The target is a DUF6894 domain-containing protein from Methylobacterium.

Target sequence: MPRFFFSVHNGRSELDTEGTELTSHHAARLAAVHMAGELLRDEAYQPMHGDAWRLEVLDETSRLVCCVEVNVSEPGTDR

Starting nanobody, numbered sequentially along the chain: DVQLQASGGGSVQAGGSLRLSCVASQNKSSLLYMGWYRQVPGSQRERVALIMSGIPRYAGSVEGRFTISRDNAKNSIYLQMNNLKPEDSAVYYCRAYNEEEYWGQGTQVTVSS

Computed backbone of the complex, before any changes:
Amino acid sequence: MPRFFFSVHNGRSELDTEGTELTSHHAARLAAVHMAGELLRDEAYQPMHGDAWRLEVLDETSRLVCCVEVNVSEPGTDR
Amino acid sequence: DVQLQASGGGSVQAGGSLRLSCVASQNKSSLLYMGWYRQVPGSQRERVALIMSGIPRYAGSVEGRFTISRDNAKNSIYLQMNNLKPEDSAVYYCRAYNEEEYWGQGTQVTVSS
């Protein structure tokens, strides 16, 4: 069963060294979204304007499977 | 298919301690995260503590008093609850995630003043 590593980058990196066995890359992408949603409920992961954090999922060969980026933008800053 | 068995609840006086345990039955899949939630009748279930990728995270109301830990060899998590207060009284639920969400049966914690 493939193993995936869910690492969070929010000013500093919180690396997943344990990994989780999931049935597929699709399952890993869905899990990434689910985990990001849980992190958004944490005040430490509430981004300030212009700040962003991301969750990166790597497979056992360190290839990027999925990246979930969260950014909060002020109106009128998008050109 | 994951089944969660929670235990360790009980009654204590304020200032006391309890240790909750949750054992996950699992054959091949590891769990992405596990944790504890609590609910008082008539209120929404609230997050108490989670371990995600080996990193513990706590609700502000319990930080410094509660410690979550995981024993991968026993496929278990624990919640050490110190300096308990009457407002900590609730049913505590174990939660786990791996492609699906799993909940254990609750265990009652009652803290008397």

All structures are models, and each mutation's effect on binding is computed rather than measured.

The first mutant of the starting nanobody is Leu32→Ile/Glu99→Ser. In this parent, CDR1 Leu32 packs against target Phe6, Thr20 and Met35, while CDR3 Glu99 lies against target Leu22 and Ala27 and hydrogen-bonds to the side chain and backbone of Thr23. Predicted affinity is lower, and the parent stays. Ile32 trades target Phe6 and Thr20 for Leu22 and Ala31, and Ser99 appears too short to hold any contact.

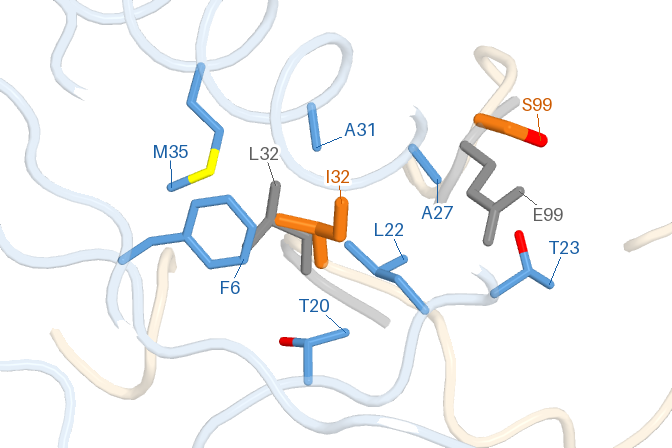
Leu32→Ile/Glu99→Ser near target Phe6, Thr23 and Met35, with old side chains gray, new ones orange and target residues blue. These views use one predicted model apiece and draw its polar contacts as dashes; the text follows the consensus of the predictions, so the two can differ.

Leu32→Tyr/Leu50→Arg enlarges the same CDR1 leucine and charges a CDR2 position that has no stable target contact. The pair is predicted to weaken binding. Arg50 forms a salt bridge with target Asp42, and Tyr32 hydrogen-bonds to target His34 but leaves Phe6. Binder Tyr33 and Tyr37 lose their hydrogen bonds to target His34 and Glu38, suggesting that the larger residues disturb their neighbors.

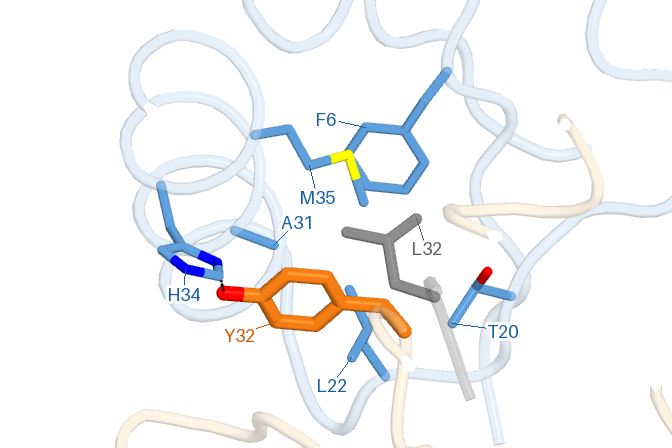
Leu32→Tyr beside target Phe6, Thr20, His34 and Met35.

In Leu50→Phe/Glu99→Lys, the unengaged leucine becomes aromatic and the glutamate bonded to target Thr23 reverses its charge. Predicted affinity falls. Phe50 only grazes target Asp42, Lys99 hardly reaches target Thr23, and binder Tyr33 parts from target His34. Lysine's side chain cannot accept hydrogen bonds as glutamate's does, which may account for some of the loss.

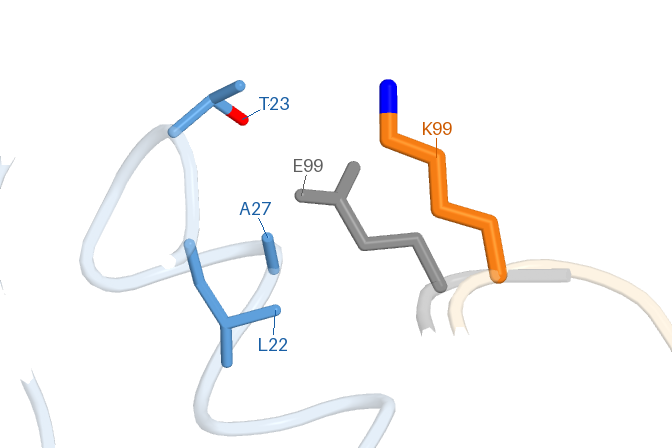
Glu99→Lys with target Leu22, Thr23 and Ala27.

Leu31→Glu/Arg95→Ser/Glu99→Leu replaces a leucine that brushes target Thr20, an arginine salt-bridged to target Glu38, and the partner of target Thr23. Predicted affinity is essentially unchanged, so the parent is retained. Glu31 and Ser95 make no lasting contact, but Leu99 packs against target Leu22, Ala27 and Ala31. Binder Glu101 also hydrogen-bonds to target His34, despite nearing the like-charged Glu38. These new contacts may offset the lost ones.

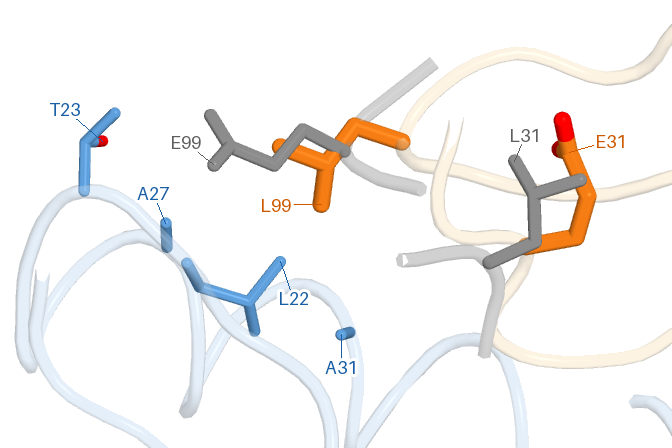
Glu99→Leu and Leu31→Glu with target Leu22, Thr23, Ala27 and Ala31.

Ser29→Arg/Leu32→Met/Asn98→Phe alters the leucine on target Phe6 and two peripheral residues: Ser29 skims target Met1 and Glu21, and Asn98 skims target Glu21 and Leu22. The mutant is predicted to bind more weakly. Met32 keeps target Phe6 and Met35 but exchanges Thr20 for Ala31, and Arg29 finds no partner. The packing of Phe98 against target Leu22 apparently does not compensate.

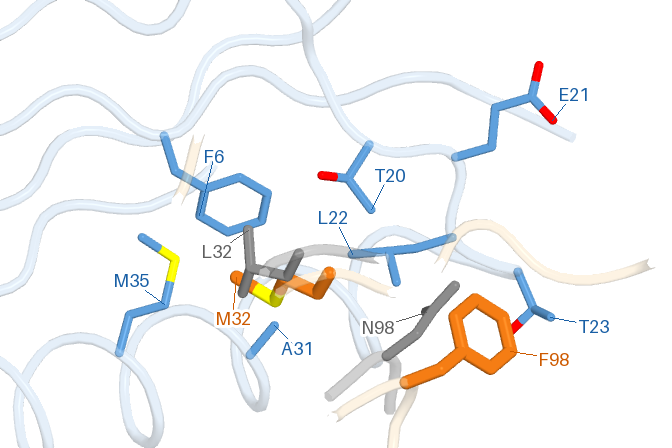
Leu32→Met and Asn98→Phe among target Phe6, Thr20, Leu22, Ala31 and Met35.

Ser29→His/Leu32→Tyr/Arg95→Val changes the same CDR1 positions and the arginine paired with target Glu38. Computed affinity is lower than the parent's. His29 rests on target Met1, and Tyr32 hydrogen-bonds to the backbone of target Ala31 but again misses Phe6. Val95 makes no stable contact, and binder Glu101 approaches target Glu38, so lost packing and charge repulsion may both contribute.

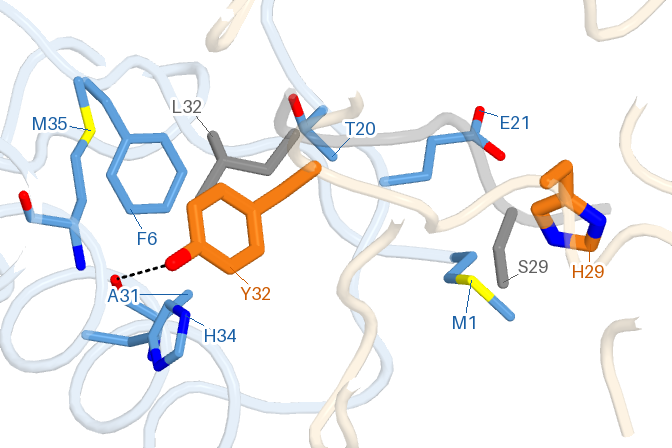
Leu32→Tyr and Ser29→His near target Met1, Phe6, Ala31 and Met35.

Ile55→His/Tyr97→Phe affects a CDR2 residue lying against target Glu14 and a CDR3 ring resting on target Ala31 and His34. It is predicted to strengthen binding and becomes the parent. Both residues keep their packing, and His55 adds a hydrogen bond to the backbone of target Leu15. That bond is a plausible source of the gain, although removal of the tyrosine hydroxyl could also contribute.

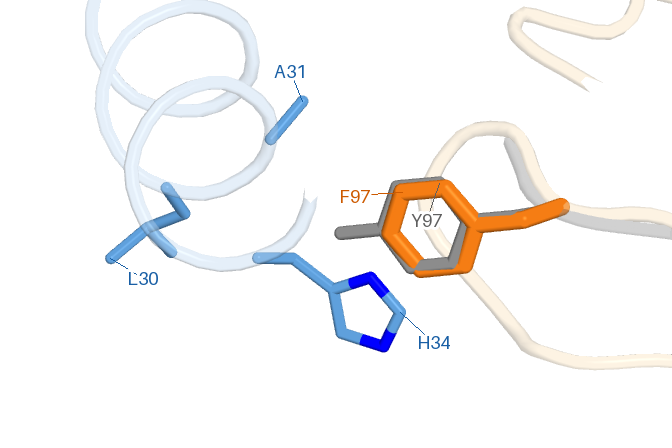
Tyr97→Phe beside target Leu30, Ala31 and His34.

Ser29→Phe/Asn98→Lys replaces residues in light contact with the target, the serine near Met1 and Glu21 and the asparagine near Leu22 and Ala31. Predicted affinity drops. Phe29 has no stable contact, Lys98 lies along target Leu22, and binder Leu32 gains target Ala31, while binder Arg47 stops packing against target Asp42. These small shifts do not clearly explain the result.

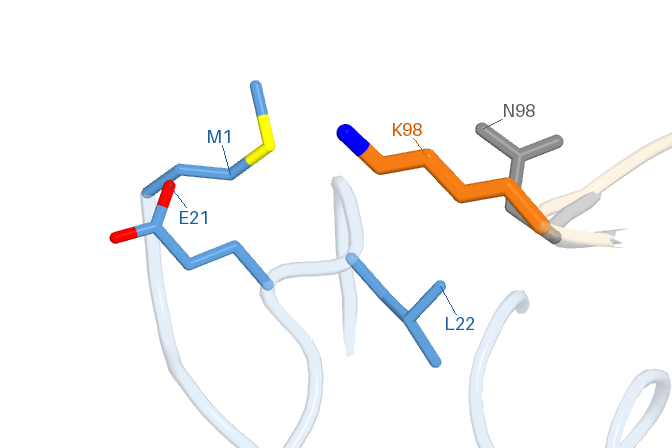
Asn98→Lys with target Met1, Glu21 and Leu22.

Phe97→Leu/Glu99→Tyr changes the ring on target Ala31 and His34 together with the glutamate bonded to target Thr23. Binding is predicted to weaken greatly. Leu97 retains only target His34, and Tyr99 leaves the target's Thr23 loop for Leu30. Binder Tyr33, Met52 and Arg57 also lose contacts, suggesting that the original CDR3 pair helps to seat the whole nanobody.

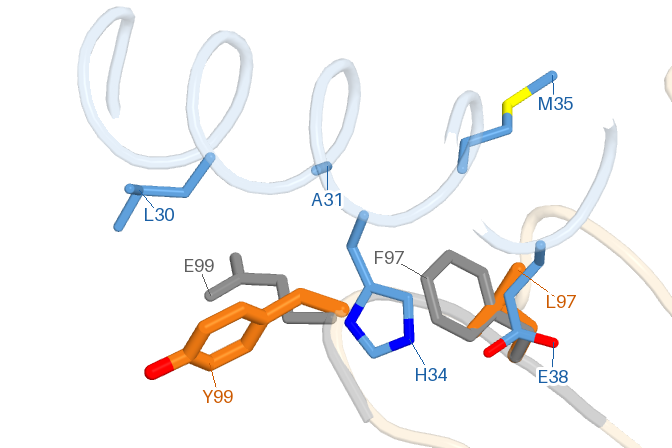
Phe97→Leu/Glu99→Tyr near target Leu30, Ala31 and His34, with the parent superimposed on the mutant's pose.

In Lys28→Leu/Met52→Tyr/Asn98→Ser, the outgoing lysine has no stable contact, the methionine packs against target Met35, Glu38 and Leu39, and the asparagine grazes target Leu22 and Ala31. Predicted affinity is higher, and all three mutations are carried forward. Tyr52 gives up target Glu38 but keeps Met35 and Leu39, reaches Val8 and hydrogen-bonds to Glu14. Leu28 and Ser98 add no contacts. The hydrogen bond to the target Glu21 backbone passes from binder Ser30 to Ser29, and that of binder Ser53 moves from target Phe6 to Asp16. Tyr52 is the likeliest contributor, though it is not tested alone.

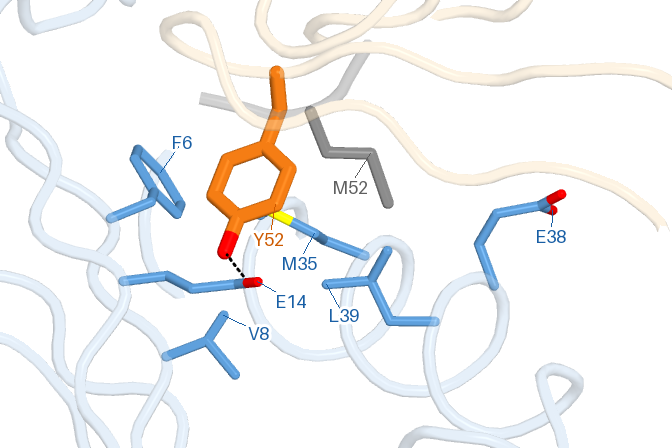
Met52→Tyr among target Val8, Glu14, Met35 and Leu39.

Tyr33→Asp/Tyr52→Leu/Ser98→Asp replaces that new tyrosine, the peripheral serine, and Tyr33, which hydrogen-bonds to target His34 and covers Met35 and Glu38. Predicted affinity is far lower. Asp33 still bonds to target His34 but puts a negative charge beside Glu38, Leu52 loses target Val8 and Glu14, and Asp98 is unengaged. Repulsion and reduced aromatic packing probably act together.

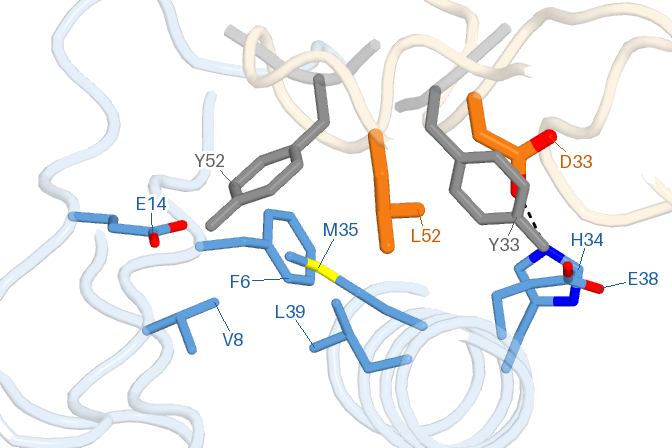
Tyr52→Leu and Tyr33→Asp with target Val8, Glu14, His34 and Glu38.

Ser30→Thr/Gly54→Asp/Pro56→Thr involves the rim, where Ser30 brushes target Thr20 and Glu21, Gly54 has no stable contact, and Pro56 just reaches target Tyr45. The combination is predicted to strengthen binding and is the new parent. Thr30 remains in light contact, Asp54 grazes target Glu18, and Thr56 is unengaged. Binder Arg57 loses target Leu39, and binder Asn72 its bond to target Glu18. The contacts do not explain the gain.

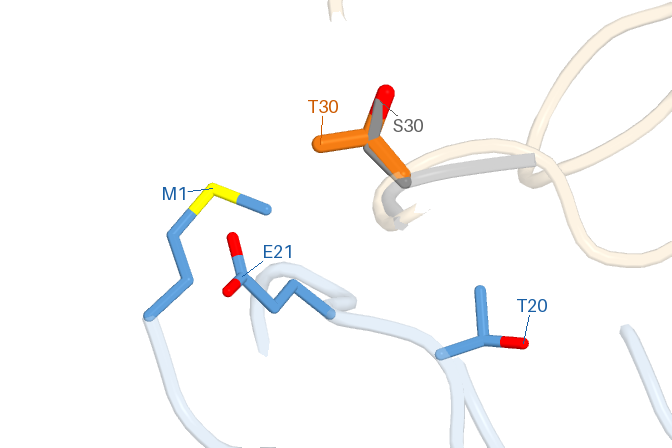
Ser30→Thr beside target Met1, Thr20 and Glu21.

Leu32→Pro/Arg57→Met/Phe97→Tyr changes the leucine on target Phe6, Thr20, Ala31 and Met35, an arginine now salt-bridged to target Glu14 and Asp42, and the ring on target Ala31 and His34. Predicted affinity falls sharply. Pro32 loses target Phe6 and Met35, and Met57 packs against target Leu39, Asp42 and Tyr45 without pairing charges. Binder Glu99 also loosens from target Thr23. Since Tyr97 keeps the ring's contacts, the other two mutations are the likelier causes.

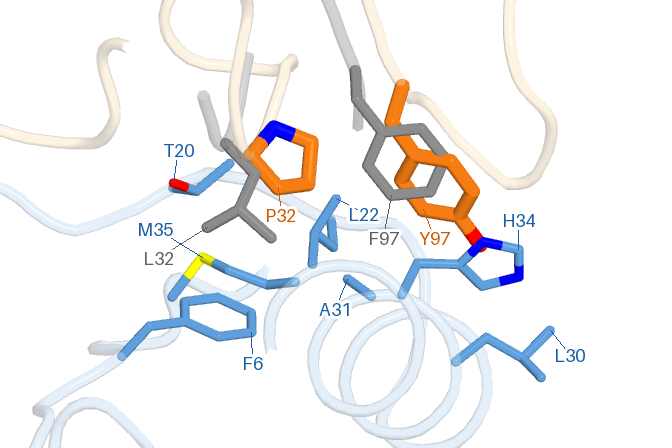
Leu32→Pro and Phe97→Tyr near target Phe6, Ala31, His34 and Met35.

Leu31→Ala/Arg57→Asp trims a residue that skims target Thr20 and reverses the charge between target Glu14 and Asp42. The mutations are predicted to weaken binding. Ala31 keeps its faint contact, whereas Asp57 forfeits the salt bridges and sits near target Asp42, where it is probably repelled. The backbone bond between binder Ser29 and target Glu21 also disappears.

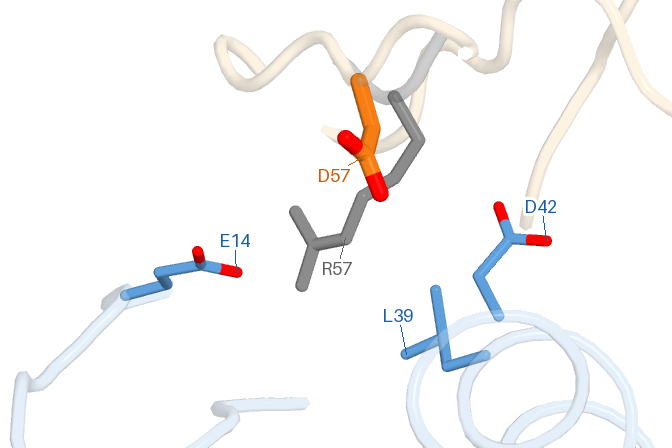
Arg57→Asp with target Glu14, Leu39 and Asp42.

Leu31→Glu/Tyr52→Phe/Arg57→Ile changes the same two positions and removes the hydroxyl bonded to target Glu14. Much weaker binding is predicted. Phe52 retains target Val8 and Met35 but not Leu39, Ile57 lies against target Asp42 and Tyr45, and Glu31 stays peripheral. Binder Ser29 again loses its backbone bond. Depriving target Glu14 of both the tyrosine and the arginine plausibly explains much of the decline.

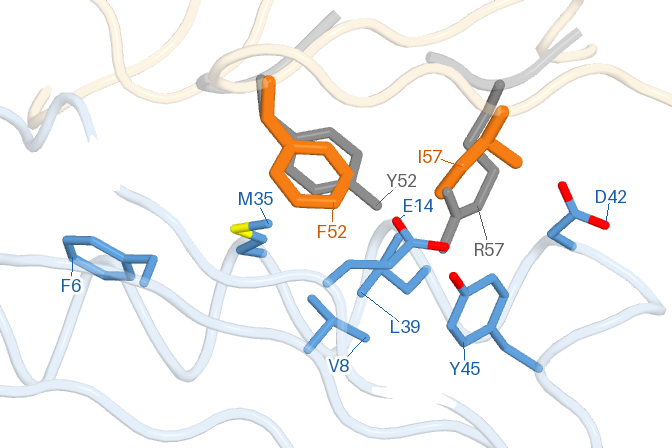
Tyr52→Phe and Arg57→Ile among target Val8, Glu14, Asp42 and Tyr45.

Tyr33→Phe/Ser98→Phe removes the hydroxyl from the ring on target Met35 and Glu38 and enlarges the serine near target Leu22 and Ala31. The mutant has lower predicted affinity. Phe33 adds target His34 and Phe98 packs against target Met1 and Leu22, while binder Arg57 loses its packing on target Asp42. The cause is unclear, though each mutant with a large residue at position 98 fares worse than its parent.

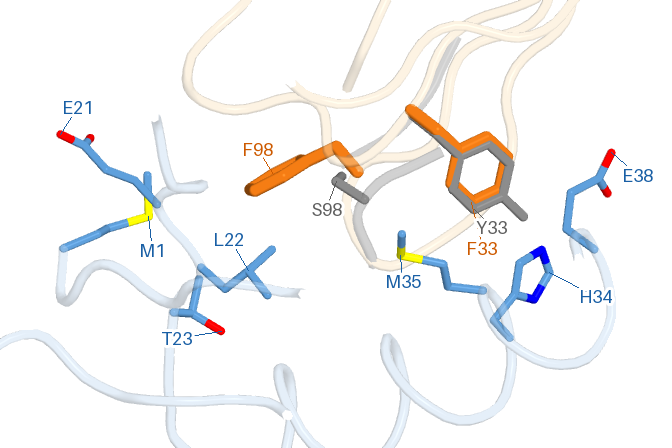
Tyr33→Phe/Ser98→Phe near target Met1, Leu22, His34, Met35 and Glu38.

Leu32→Ile/Leu50→Ile/Ser53→Asn alters the leucine on target Phe6, a leucine now resting on target Glu38, and a serine hydrogen-bonded to target Asp16. Together they are predicted to weaken binding. Ile32 keeps the leucine's contacts this time and adds target Leu22, but Ile50 withdraws from target Glu38, and Asn53 touches target Asp16 without bonding to it. The CDR2 losses may therefore dominate.

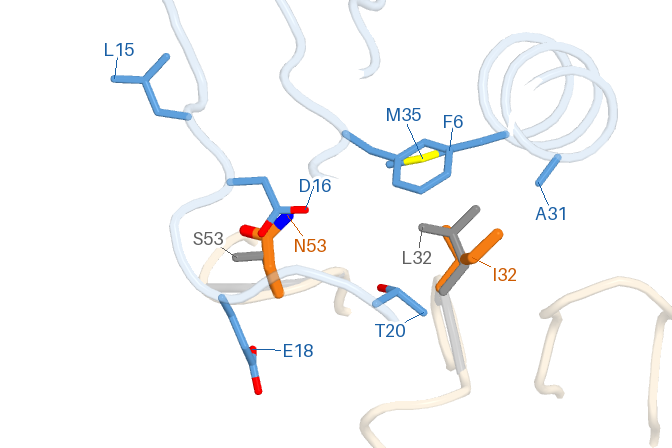
Leu32→Ile and Ser53→Asn with target Phe6, Asp16, Thr20 and Met35.

Tyr33→Pro/Leu50→Tyr/Tyr52→Leu replaces two residues lying on target Glu38 and the tyrosine spanning target Val8, Glu14, Met35 and Leu39. Predicted affinity is much lower, and the parent stands. Pro33 keeps only target Met35, and Leu52 again loses target Val8 and Glu14. Tyr50 hydrogen-bonds to target Asp42, but binder Asp54 nears the like-charged target Asp16. Losing the rings at positions 33 and 52 probably outweighs the new bonding.

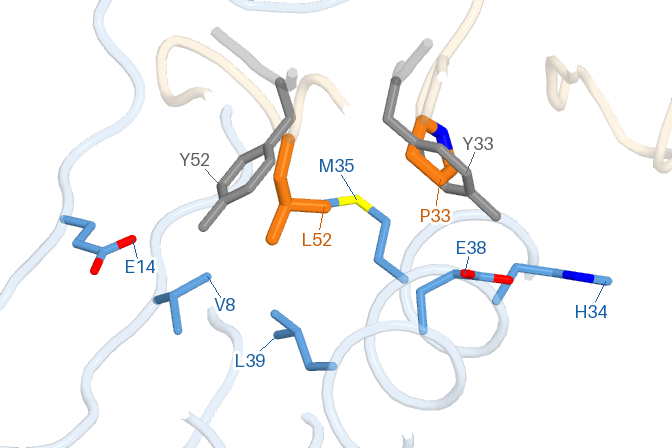
Tyr52→Leu and Tyr33→Pro beside target Val8, Glu14, Met35 and Glu38.

The best design overall is Lys28→Leu/Ser30→Thr/Met52→Tyr/Gly54→Asp/Ile55→His/Pro56→Thr/Tyr97→Phe/Asn98→Ser. Its interface is modeled with confidence, and its predicted affinity is far higher than that of the starting nanobody.

Final sequence: DVQLQASGGGSVQAGGSLRLSCVASQNLSTLLYMGWYRQVPGSQRERVALIYSDHTRYAGSVEGRFTISRDNAKNSIYLQMNNLKPEDSAVYYCRAFSEEEYWGQGTQVTVSS

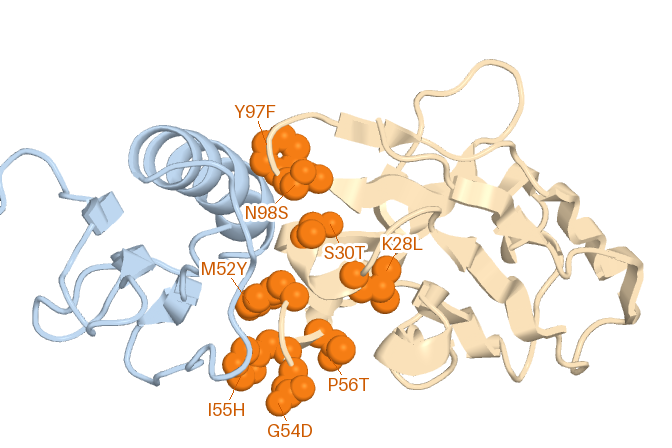
The final complex, with the target pale blue, the binder pale orange and side chains that differ from the start as orange spheres.

The predictions favor a binder that covers the hydrophobic surface around target Phe6, Val8, Ala31, Met35 and Leu39 and supplies partners for the surrounding acids. On the binder, this means leucine at 32 and aromatic rings at 33, 52 and 97, preferably with tyrosine at 52 to reach target Glu14. Binder Arg57 pairs with target Glu14 and Asp42, and every mutant replacing it has lower predicted affinity. Binder Tyr37, Arg47 and Arg95 engage target Glu38, and binder Arg70 meets target Glu18. Binder Ser29, Ser53, His55 and Glu99 hydrogen-bond to target Glu21, Asp16, Leu15 and Thr23, respectively, although Arg95 and Glu99 prove replaceable in one mutant that forms other contacts.

The predictions disfavor aspartate at binder positions 33 and 57, proline at 32 or 33, leucine at 52, large residues at 98, and changes at 99 that abandon target Leu22 and Ala27. Because every mutant combines mutations, these preferences remain inferences, and an added contact alone is no assurance of higher predicted affinity.